Interviewer: What chemical problem does this site on the YbjN domain-containing protein from Mycobacterium gordonae pose?

Designer: It mixes characters. A glycine-rich strand carries an aspartate and exposed backbone, a tryptophan juts from a neighbouring loop, and arginines sit close to acidic residues on a helix. A binder has to cover the nonpolar parts while pairing charges and satisfying polar groups.

Interviewer: And the evidence?

Designer: Everything here, structures and outcomes alike, is an in silico prediction, with binding judged from how a model scores the interface; nothing is measured.

Interviewer: Here are the starting sequences, numbered sequentially along each chain.
Target: MTREDAVRLAQAALRAHGLPNSPGLNAQNYGGFDGWDGPVVFEYDPVRQMLTVLALCYRFRKPPRPGVIAGFQEEERRGTDTGGGAVEFRSDSGGLFLTRSYRHKTDPRRFVEETDELMRAARYWADEVLPNVADRVFGHDH
Antibody Fv, heavy chain (HC) and light chain (LC): VH: EVQLVESGGGLVQPGGSLRLSCAASGLNIDNYHFRWVRQAPGKGLEWVSLILVIAENEYADSVKGRFIISRHNSKNILYLQMNSLRAEDTAVYFCARTGRSGSSDVWGQGTAVTVSA VL: DIQLTQSPSFLSASVGDRVTITCRASQGVSNKFAWYQQKPGRAPKLLIYAASSLQSGVPSRFSGSGSGTVFTLTISSLQPEDFATYYCQQAYRLLGTFGQGTKLEIK

Predicted starting complex, target first:
Amino acid sequence: MTREDAVRLAQAALRAHGLPNSPGLNAQNYGGFDGWDGPVVFEYDPVRQMLTVLALCYRFRKPPRPGVIAGFQEEERRGTDTGGGAVEFRSDSGGLFLTRSYRHKTDPRRFVEETDELMRAARYWADEVLPNVADRVFGHDH
Amino acid sequence: EVQLVESGGGLVQPGGSLRLSCAASGLNIDNYHFRWVRQAPGKGLEWVSLILVIAENEYADSVKGRFIISRHNSKNILYLQMNSLRAEDTAVYFCARTGRSGSSDVWGQGTAVTVSA
Amino acid sequence: DIQLTQSPSFLSASVGDRVTITCRASQGVSNKFAWYQQKPGRAPKLLIYAASSLQSGVPSRFSGSGSGTVFTLTISSLQPEDFATYYCQQAYRLLGTFGQGTKLEIK
């Protein structure tokens, strides 16, 4: 998709979340908002012509142990609902995200629905999945 | 599990200042939105301030410019700095975690603030 | 600002009654809507979030319905522990405006 297509999608999501006057993406090709279910980031890659939506599950204060990230990846493989996204850890921010990428023209209404699904799933991961993964990684009886 | 405990309430004269604290346990506060909500004696609930994960903080018009919400992530404490206090600020102040659809699912038990001469 | 008006402001009912409380918003709030219970001297307790979703640990006799501008809280069979003040809340905009409250008392 073109940058203009990505801007239109980002603006549609921001408008749906009470930000009708947003430019969608900044000059560095980032956008986002702080939703009730958590922060969302829009990231446009002009080389790949790809828009990525990142819903924050959890931001670590220190780099997590490798077993923690692997535990989240295993939970995804077990079929825990990711809202149509994939588990991704970004070491530069310390953030664990659910991510969804868009390469093709997408209906703005569908994009907003899929963004909301991703956000709800990220909230579920933060509240329900994270404690279960911590229990498995640290070996506690619960 | 997740608990919020407010402190720092008390008696203060009009024009004075007070700092409320909300100590959190069972979560890292830097990952959640939080509200301060107040309730004057015999009255309803009134939102005061909102602190977001990444966006700017928000305030009720009645406290804007006088109150400052903040957080100390390593101490796991939220703050409400209250300046230029008025009699109408007299209330019990609650901190609350804010989440699904903007609802507040975890509340502290509140701390009482009385502003009188 | 979005204003919420609860009706009734006061309700007297007997144990076993079906009770309905209505909240009207001055503009549409989508599903960004919640109901709380508060007993004297205590913090509010979340009952319903997202207009109709029951919070974990809340008895199934509580239900929420509505969309847009009109929302209802229903208690299907009133119990002695349900006598409290009930608040609606919108979180579509304006950082979470509350209704004025509905006090529910034993008849």
């Amino acid at each position: 998709m073109t940058r203009e297509d990505a801007v239109r999608l980002a603006q549609a999501a921001l408008r749906a979340h009470g930000l009708p006057n947003s430019p969608g993406l900044n000059a560095q090709n980032y956008g986002g908002f702080d939703g009730w279910d958590g922060p969302v980031v829009f990231e446009y890659d002009p080389v790949r012509q790809m828009l990525t939506v990142l819903a924050l599950c959890y931001r670590f204060r220190k780099p997590p142990r490798p077993g923690v990230i692997a535990g989240f990846q295993e939970e995804e493989r077990r079929g825990t609902d990711t809202g149509g996204g994939a588990v991704e850890f970004r070491s530069d921010s310390g953030g664990l995200f659910l991510t969804r990428s868009y390469r093709h023209k997408t209906d703005p209404r569908r994009f907003v629905e899929e963004t909301d699904e991703l956000m709800r799933a990220a909230r579920y991961w933060a509240d329900e999945v994270l404690p279960n993964v911590a229990d498995r990684v640290f070996g506690h009886d619960h | 599990e997740v608990q919020l405990v407010e402190s720092g309430g008390g008696l203060v004269q009009p024009g004075g200042s007070l700092r409320l604290s909300c100590a959190a346990s069972g979560l890292n506060i830097d990952n959640y939105h939080f509200r301060w909500v107040r309730q004057a004696p015999g009255k309803g609930l009134e939102w005061v301030s909102l602190i977001l994960v990444i966006a700017e903080n928000e305030y009720a018009d009645s406290v804007k410019g006088r109150f400052i919400i903040s957080r100390h992530n390593s101490k796991n404490i939220l703050y409400l700095q209250m300046n230029s206090l008025r009699a109408e600020d007299t209330a019990v102040y609650f901190c609350a975690r804010t989440g699904r659809s903007g609802s507040s699912d975890v509340w502290g038990q509140g701390t009482a603030v009385t502003v009188s001469a | 600002d979005i204003q919420l008006t609860q009706s009734p402001s006061f309700l007297s009912a007997s144990v076993g009654d079906r009770v309905t409380i209505t909240c009207r918003a001055s503009q549409g709030v989508s599903n960004k809507f919640a109901w709380y219970q508060q007993k004297p001297g205590r913090a509010p307790k979340l009952l319903i979030y997202a207009a109709s979703s029951l919070q974990s640990g809340v008895p199934s006799r509580f239900s929420g319905s509505g969309s847009g501008t009109v929302f209802t809280l229903t208690i299907s069979s009133l119990q002695p522990e349900d006598f409290a003040t009930y608040y609606c809340q919108q979180a579509y905009r304006l950082l979470g405006t509350f209704g004025q409250g509905t006090k529910l008392e034993i008849k």

Interviewer: The first variant puts alanine in place of Ile29 in HC CDR1. What does Ile29 do?

Designer: Very little directly: it only grazes target Arg61. The replacement is predicted to be neutral, so the working design keeps Ile29. Alanine has no steady contact, and nearby HC Asn28 and Asn76 each lose a contact with Arg61. Those losses don't register in the prediction, and the contacts don't say why.

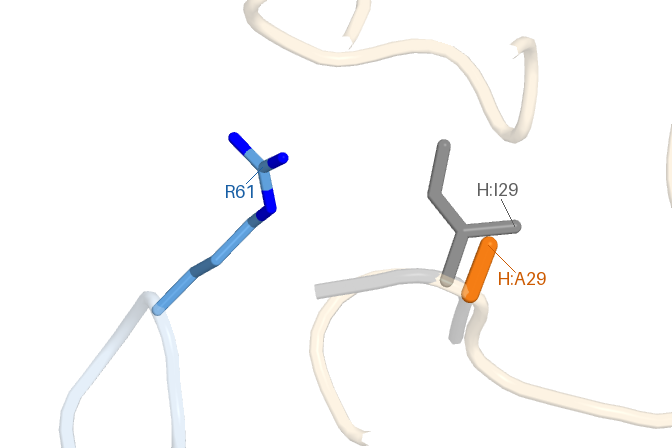
HC alanine (orange) in place of Ile29 (gray), near target Arg61 (blue). Each close-up shows one of several predicted models, with close polar atoms joined by dashes; some don't hold up in repeat predictions, and the text doesn't count them.

Interviewer: Next, asparagine in place of LC Arg93, in CDR3?

Designer: Arg93 sits at the edge, brushing target Gly18. With asparagine, predicted binding is stronger, and the working design takes it on. The new side chain makes only a marginal contact with target Trp36, too little to explain the gain.

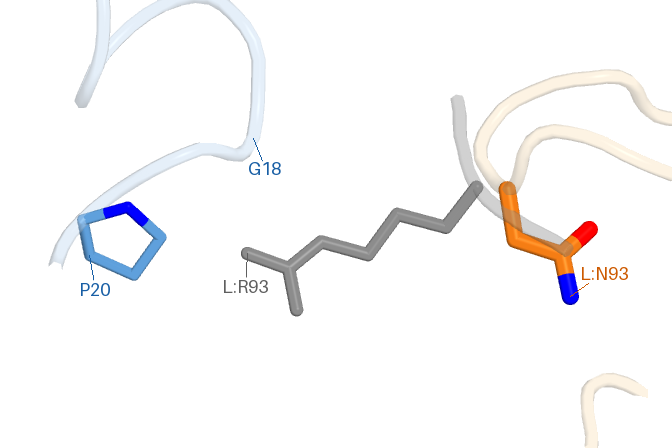
LC asparagine in place of Arg93, with target Gly18 and Pro20.

Interviewer: What about glycine in place of HC Asn28?

Designer: Asn28, in CDR1, hydrogen-bonds to target Tyr58 and lies against Tyr58 and Arg61. Computed binding goes down, so Asn28 stays. Glycine has no side chain to replace those contacts, and the model cannot place it with confidence. Loss of the polar amide is the likely reason.

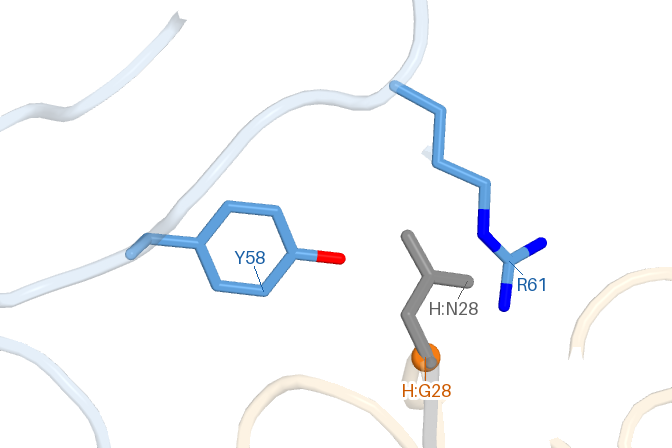
HC glycine in place of Asn28, with target Tyr58 and Arg61.

Interviewer: Then phenylalanine in place of HC Ser101?

Designer: Ser101 is in CDR3, in slight contact with target Trp36 and Asp37. This replacement is predicted to be damaging, and serine remains. Phenylalanine adds only a glancing touch on target Arg120. Its bulk may be hard to accommodate, though the contacts don't show that directly.

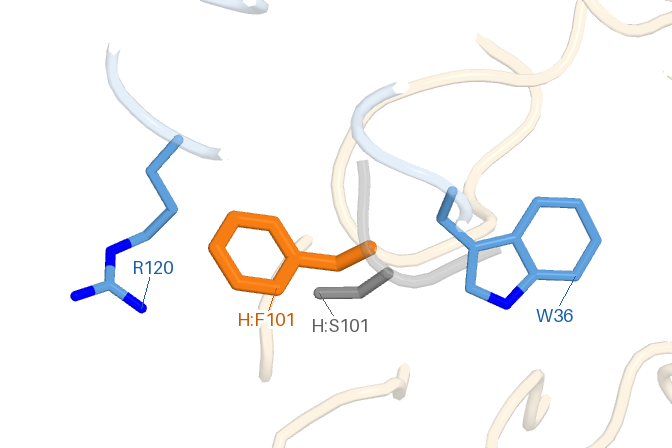
HC phenylalanine in place of Ser101, with target Trp36 and Arg120.

Interviewer: Tyrosine in place of HC His33 comes next. What is the histidine's role?

Designer: It is central: from CDR1 it rests on target Asp34 and Trp36, and its side chain hydrogen-bonds to the backbone of Gly35. The replacement is predicted to be highly advantageous, and Tyr33 joins the working design. Tyrosine keeps those contacts, adds a hydrogen bond to Asp34, and reaches Gly35 and Pro39. A larger aromatic ring with a hydroxyl probably suits this mixed surface, even though HC Asn28 and Ala55 each lose some packing.

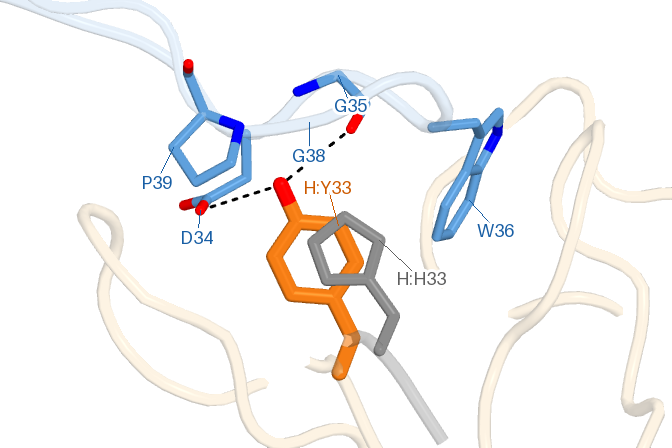
HC tyrosine in place of His33, with target Asp34, Gly35, Trp36, Gly38 and Pro39.

Interviewer: And arginine in place of that Tyr33?

Designer: Tyr33 now covers target Asp34, Gly35, Trp36 and Pro39, with hydrogen bonds to Asp34 and the Gly35 backbone. With arginine, predicted binding is weaker, so tyrosine holds its place. Arginine still lies against Asp34 and bonds to the backbone of Gly35 and Trp36, but packing on the Trp36 side chain is lost, including that from HC Thr98 and LC Ala91. HC Arg97 also ends up near target Arg123, a like charge. Losing the aromatic ring is a plausible cause.

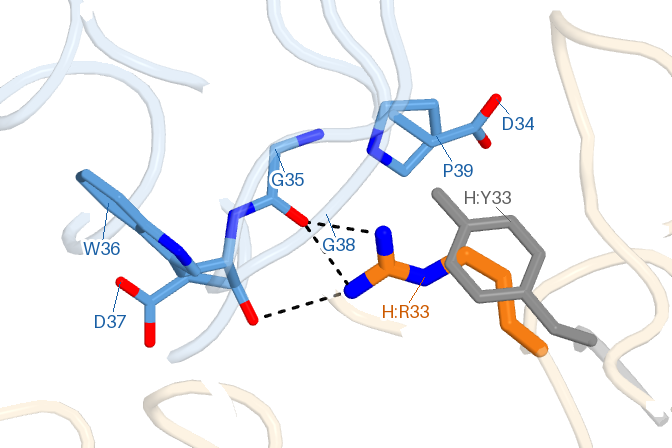
HC arginine in place of Tyr33, with target Asp34, Gly35, Trp36, Asp37, Gly38 and Pro39.

Interviewer: Consider aspartate in place of HC Asn31.

Designer: Asn31, in CDR1, packs against target Tyr58 and Arg59, and its side chain hydrogen-bonds to the Arg59 backbone. The replacement is predicted to be strongly deleterious; asparagine stays. Oddly, aspartate keeps all of those contacts, while neighbouring HC Asp30 loses its packing on target Arg61. The added negative charge may be unwelcome beside Asp30, but the contacts alone don't account for so large a drop.

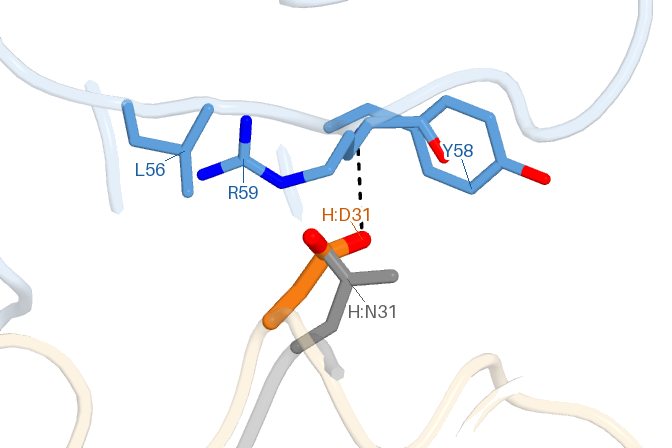
HC aspartate in place of Asn31, with target Leu56, Tyr58 and Arg59.

Interviewer: How about glutamate in place of HC Ile54?

Designer: Ile54, in CDR2, nestles against target Gly32, Phe33, Asp34 and Pro39, and its backbone hydrogen-bonds to Asp34. Computed binding goes down sharply, and isoleucine is kept. The model finds no reliable placement for glutamate. A negative charge probably fits badly among nonpolar neighbours and next to Asp34, which is itself negative.

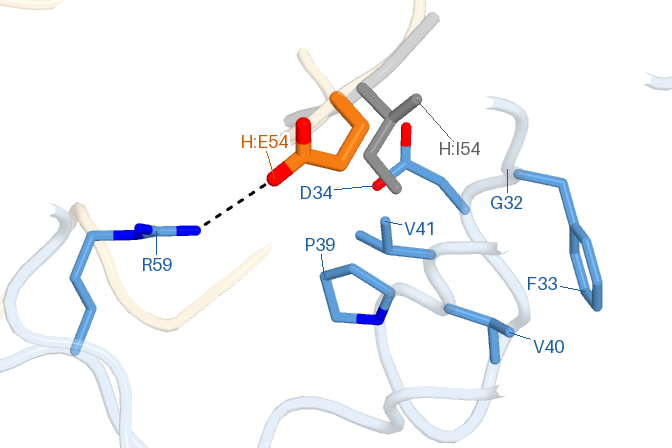
HC glutamate in place of Ile54, with target Gly32, Phe33, Asp34, Pro39, Val40, Val41 and Arg59.

Interviewer: Back to HC Ser101, this time with threonine.

Designer: In the working design, Ser101 only skims target Trp36. Threonine, a modest enlargement, is nonetheless predicted to be severely damaging, so serine stays. The new residue makes the same faint contact, and nothing in the contacts explains the size of the loss.

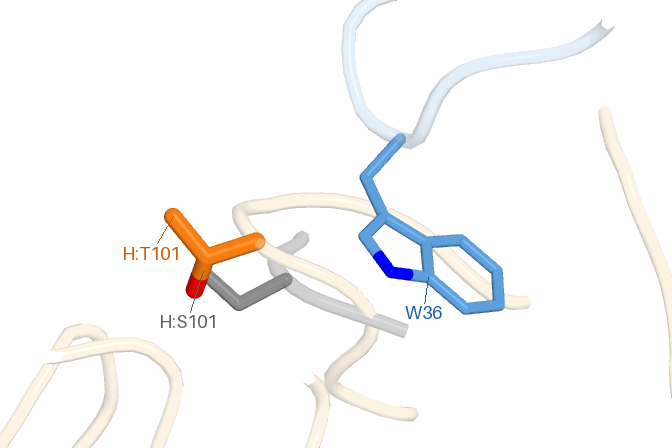
HC threonine in place of Ser101, with target Trp36.

Interviewer: Asparagine in place of HC Asp30?

Designer: Asp30, in CDR1, forms a salt bridge with target Arg61 and packs on it. Predicted binding is weaker with asparagine, and the aspartate remains. Asparagine has no lasting contact with the target; HC Asn28 gains a hydrogen bond to the Arg59 backbone, which evidently doesn't compensate. The likely reason is the lost negative charge opposite an arginine.

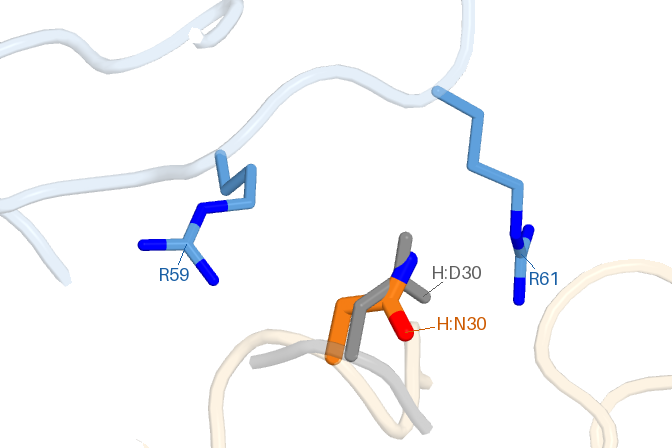
HC asparagine in place of Asp30, with target Arg59 and Arg61.

Interviewer: Now leucine in place of HC Val53.

Designer: Val53, in CDR2, packs on target Pro39, and its backbone hydrogen-bonds to Asp34. This replacement is predicted to be beneficial, and Leu53 enters the working design. Both contacts persist unchanged. Leucine's slightly larger nonpolar side chain may cover the proline better, but that is only an inference.

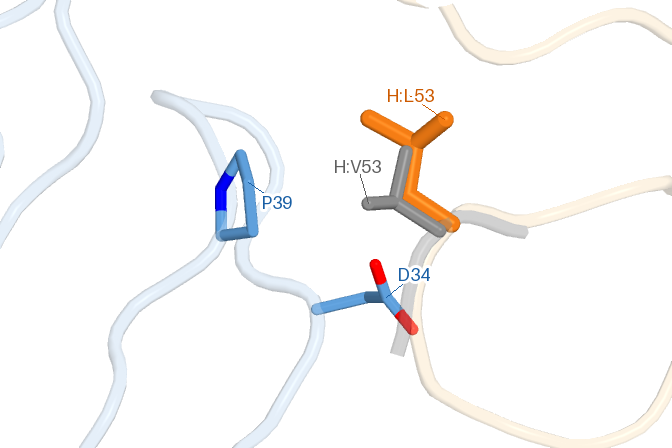
HC leucine in place of Val53, with target Asp34 and Pro39.

Interviewer: And glutamine in place of HC Ala55, two positions on?

Designer: Ala55 contributes a backbone hydrogen bond to target Asp34 and little else. Computed binding goes up with glutamine, so Gln55 is carried forward. The backbone bond survives, while the longer side chain packs on Leu19, Phe33 and Asp34 and hydrogen-bonds to the Asp34 backbone. Extra reach with a polar, uncharged end is the probable benefit.

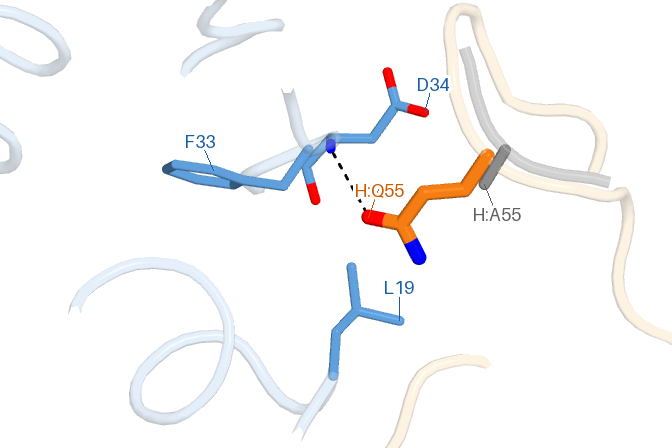
HC glutamine in place of Ala55, with target Leu19, Phe33 and Asp34.

Interviewer: Glutamine is also tried in place of HC Asn31. What is at stake there?

Designer: The same contacts as before: packing on target Tyr58 and Arg59, and a side-chain hydrogen bond to the Arg59 backbone. The variant is predicted to be deleterious, so Asn31 stays. Glutamine retains only the packing on Tyr58, and HC Asn28 and Asp30 each lose a contact with Arg61. The amide is still there, but the longer side chain apparently doesn't hold it in the same place.

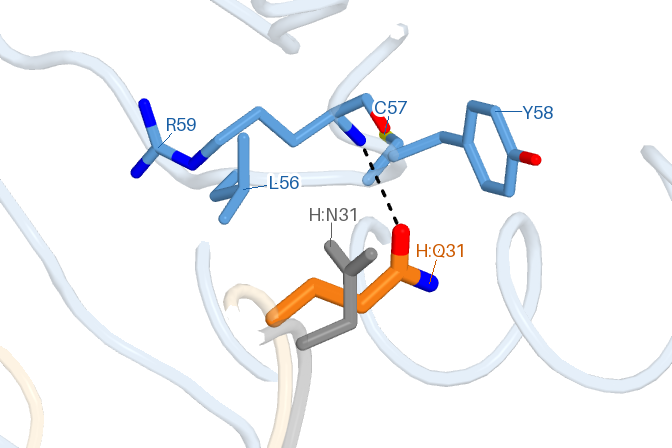
HC glutamine in place of Asn31, with target Leu56, Cys57, Tyr58 and Arg59.

Interviewer: Proline in place of HC Gly99?

Designer: Gly99, in CDR3, has just a slight contact with target Trp36. Predicted binding is far weaker with proline, and glycine remains. Proline itself has no steady contact, while the neighbouring HC Arg100 gives up its salt bridge with target Asp127 and packs on Gly38 and Arg123 instead. Proline is much more rigid than glycine, so it probably disturbs the loop that positions Arg100.

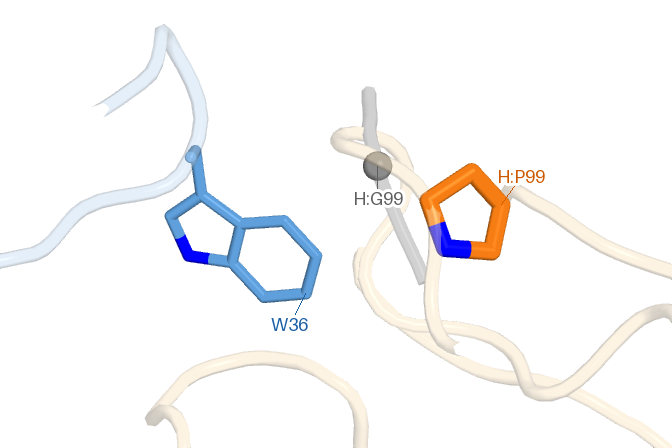
HC proline in place of Gly99, with target Trp36.

Interviewer: Leucine in place of HC Tyr32?

Designer: Tyr32, in CDR1, lightly touches target Arg123. Leucine is predicted to be damaging, so the working design keeps tyrosine. The light touch disappears, and next door HC Asn31 swaps its Arg59 contacts for Leu56 and the Cys57 backbone. Losing the aromatic, polar side chain may unsettle its neighbours more than it costs in direct contact.

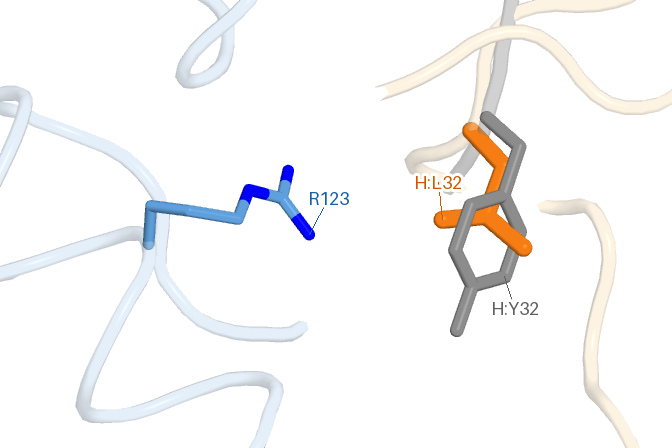
HC leucine in place of Tyr32, with target Arg123.

Interviewer: Finally, leucine in place of HC Ile54.

Designer: Ile54 still packs on target Gly32, Phe33, Asp34 and Pro39, with its backbone bonded to Asp34. Leucine is predicted to be tolerated, with no real change, so isoleucine is retained. Every one of those contacts is preserved, as might be expected for two nonpolar side chains of equal size.

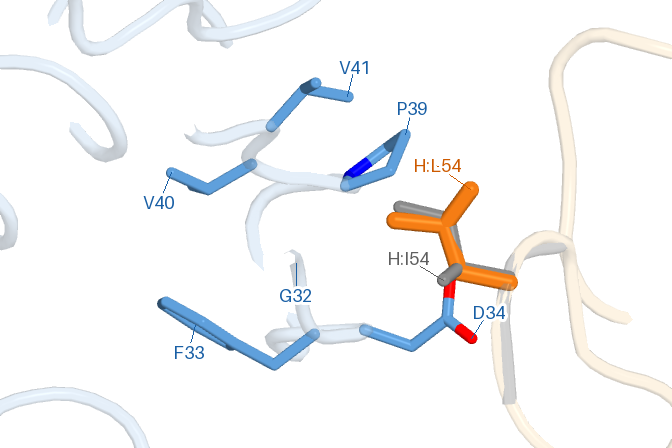
HC leucine in place of Ile54, with target Gly32, Phe33, Asp34, Pro39, Val40 and Val41.

Interviewer: Where does the working design end up?

Designer: It carries four replacements: HC Tyr33, Leu53 and Gln55, and LC Asn93. Together they give much stronger predicted binding than the starting design.
Final design: VH: EVQLVESGGGLVQPGGSLRLSCAASGLNIDNYYFRWVRQAPGKGLEWVSLILLIQENEYADSVKGRFIISRHNSKNILYLQMNSLRAEDTAVYFCARTGRSGSSDVWGQGTAVTVSA VL: DIQLTQSPSFLSASVGDRVTITCRASQGVSNKFAWYQQKPGRAPKLLIYAASSLQSGVPSRFSGSGSGTVFTLTISSLQPEDFATYYCQQAYNLLGTFGQGTKLEIK

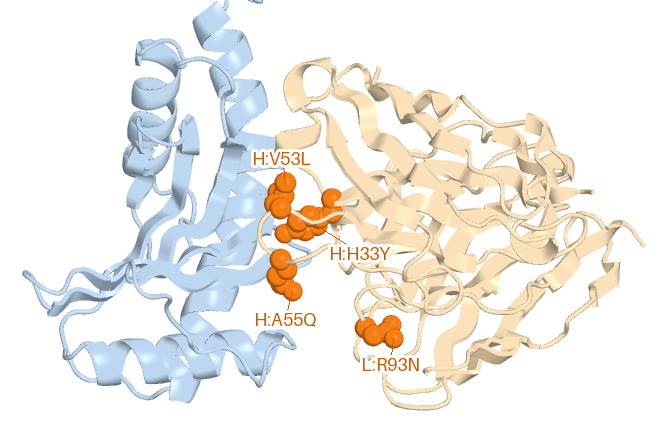
The whole final complex, target pale blue and binder pale orange, with the side chains that differ from the start as orange spheres.

Interviewer: So what does this target want from a binder?

Designer: The predictions favor an aromatic side chain with a hydroxyl at HC 33, over target Asp34 and Trp36; histidine and arginine both do worse. In CDR2, they favor a nonpolar residue at 54, where isoleucine and leucine are equivalent and glutamate fails, leucine at 53 facing Pro39, and a longer neutral polar side chain at 55.

Around target Tyr58, Arg59 and Arg61, they favor asparagine at HC 28, a negative charge at 30, and asparagine specifically at 31, since neither a charged nor a longer relative is accepted. Tyrosine is preferred to leucine at 32.

In CDR3, small residues are favored: glycine at 99, where proline coincides with the loss of the Arg100 salt bridge to Asp127, and serine at 101, where even threonine is costly for reasons the contacts don't reveal. LC Asn93 is favored over arginine, also without a clear explanation. The things to avoid are negative charge at HC 31 or 54, rigidity at 99, and added bulk at 101.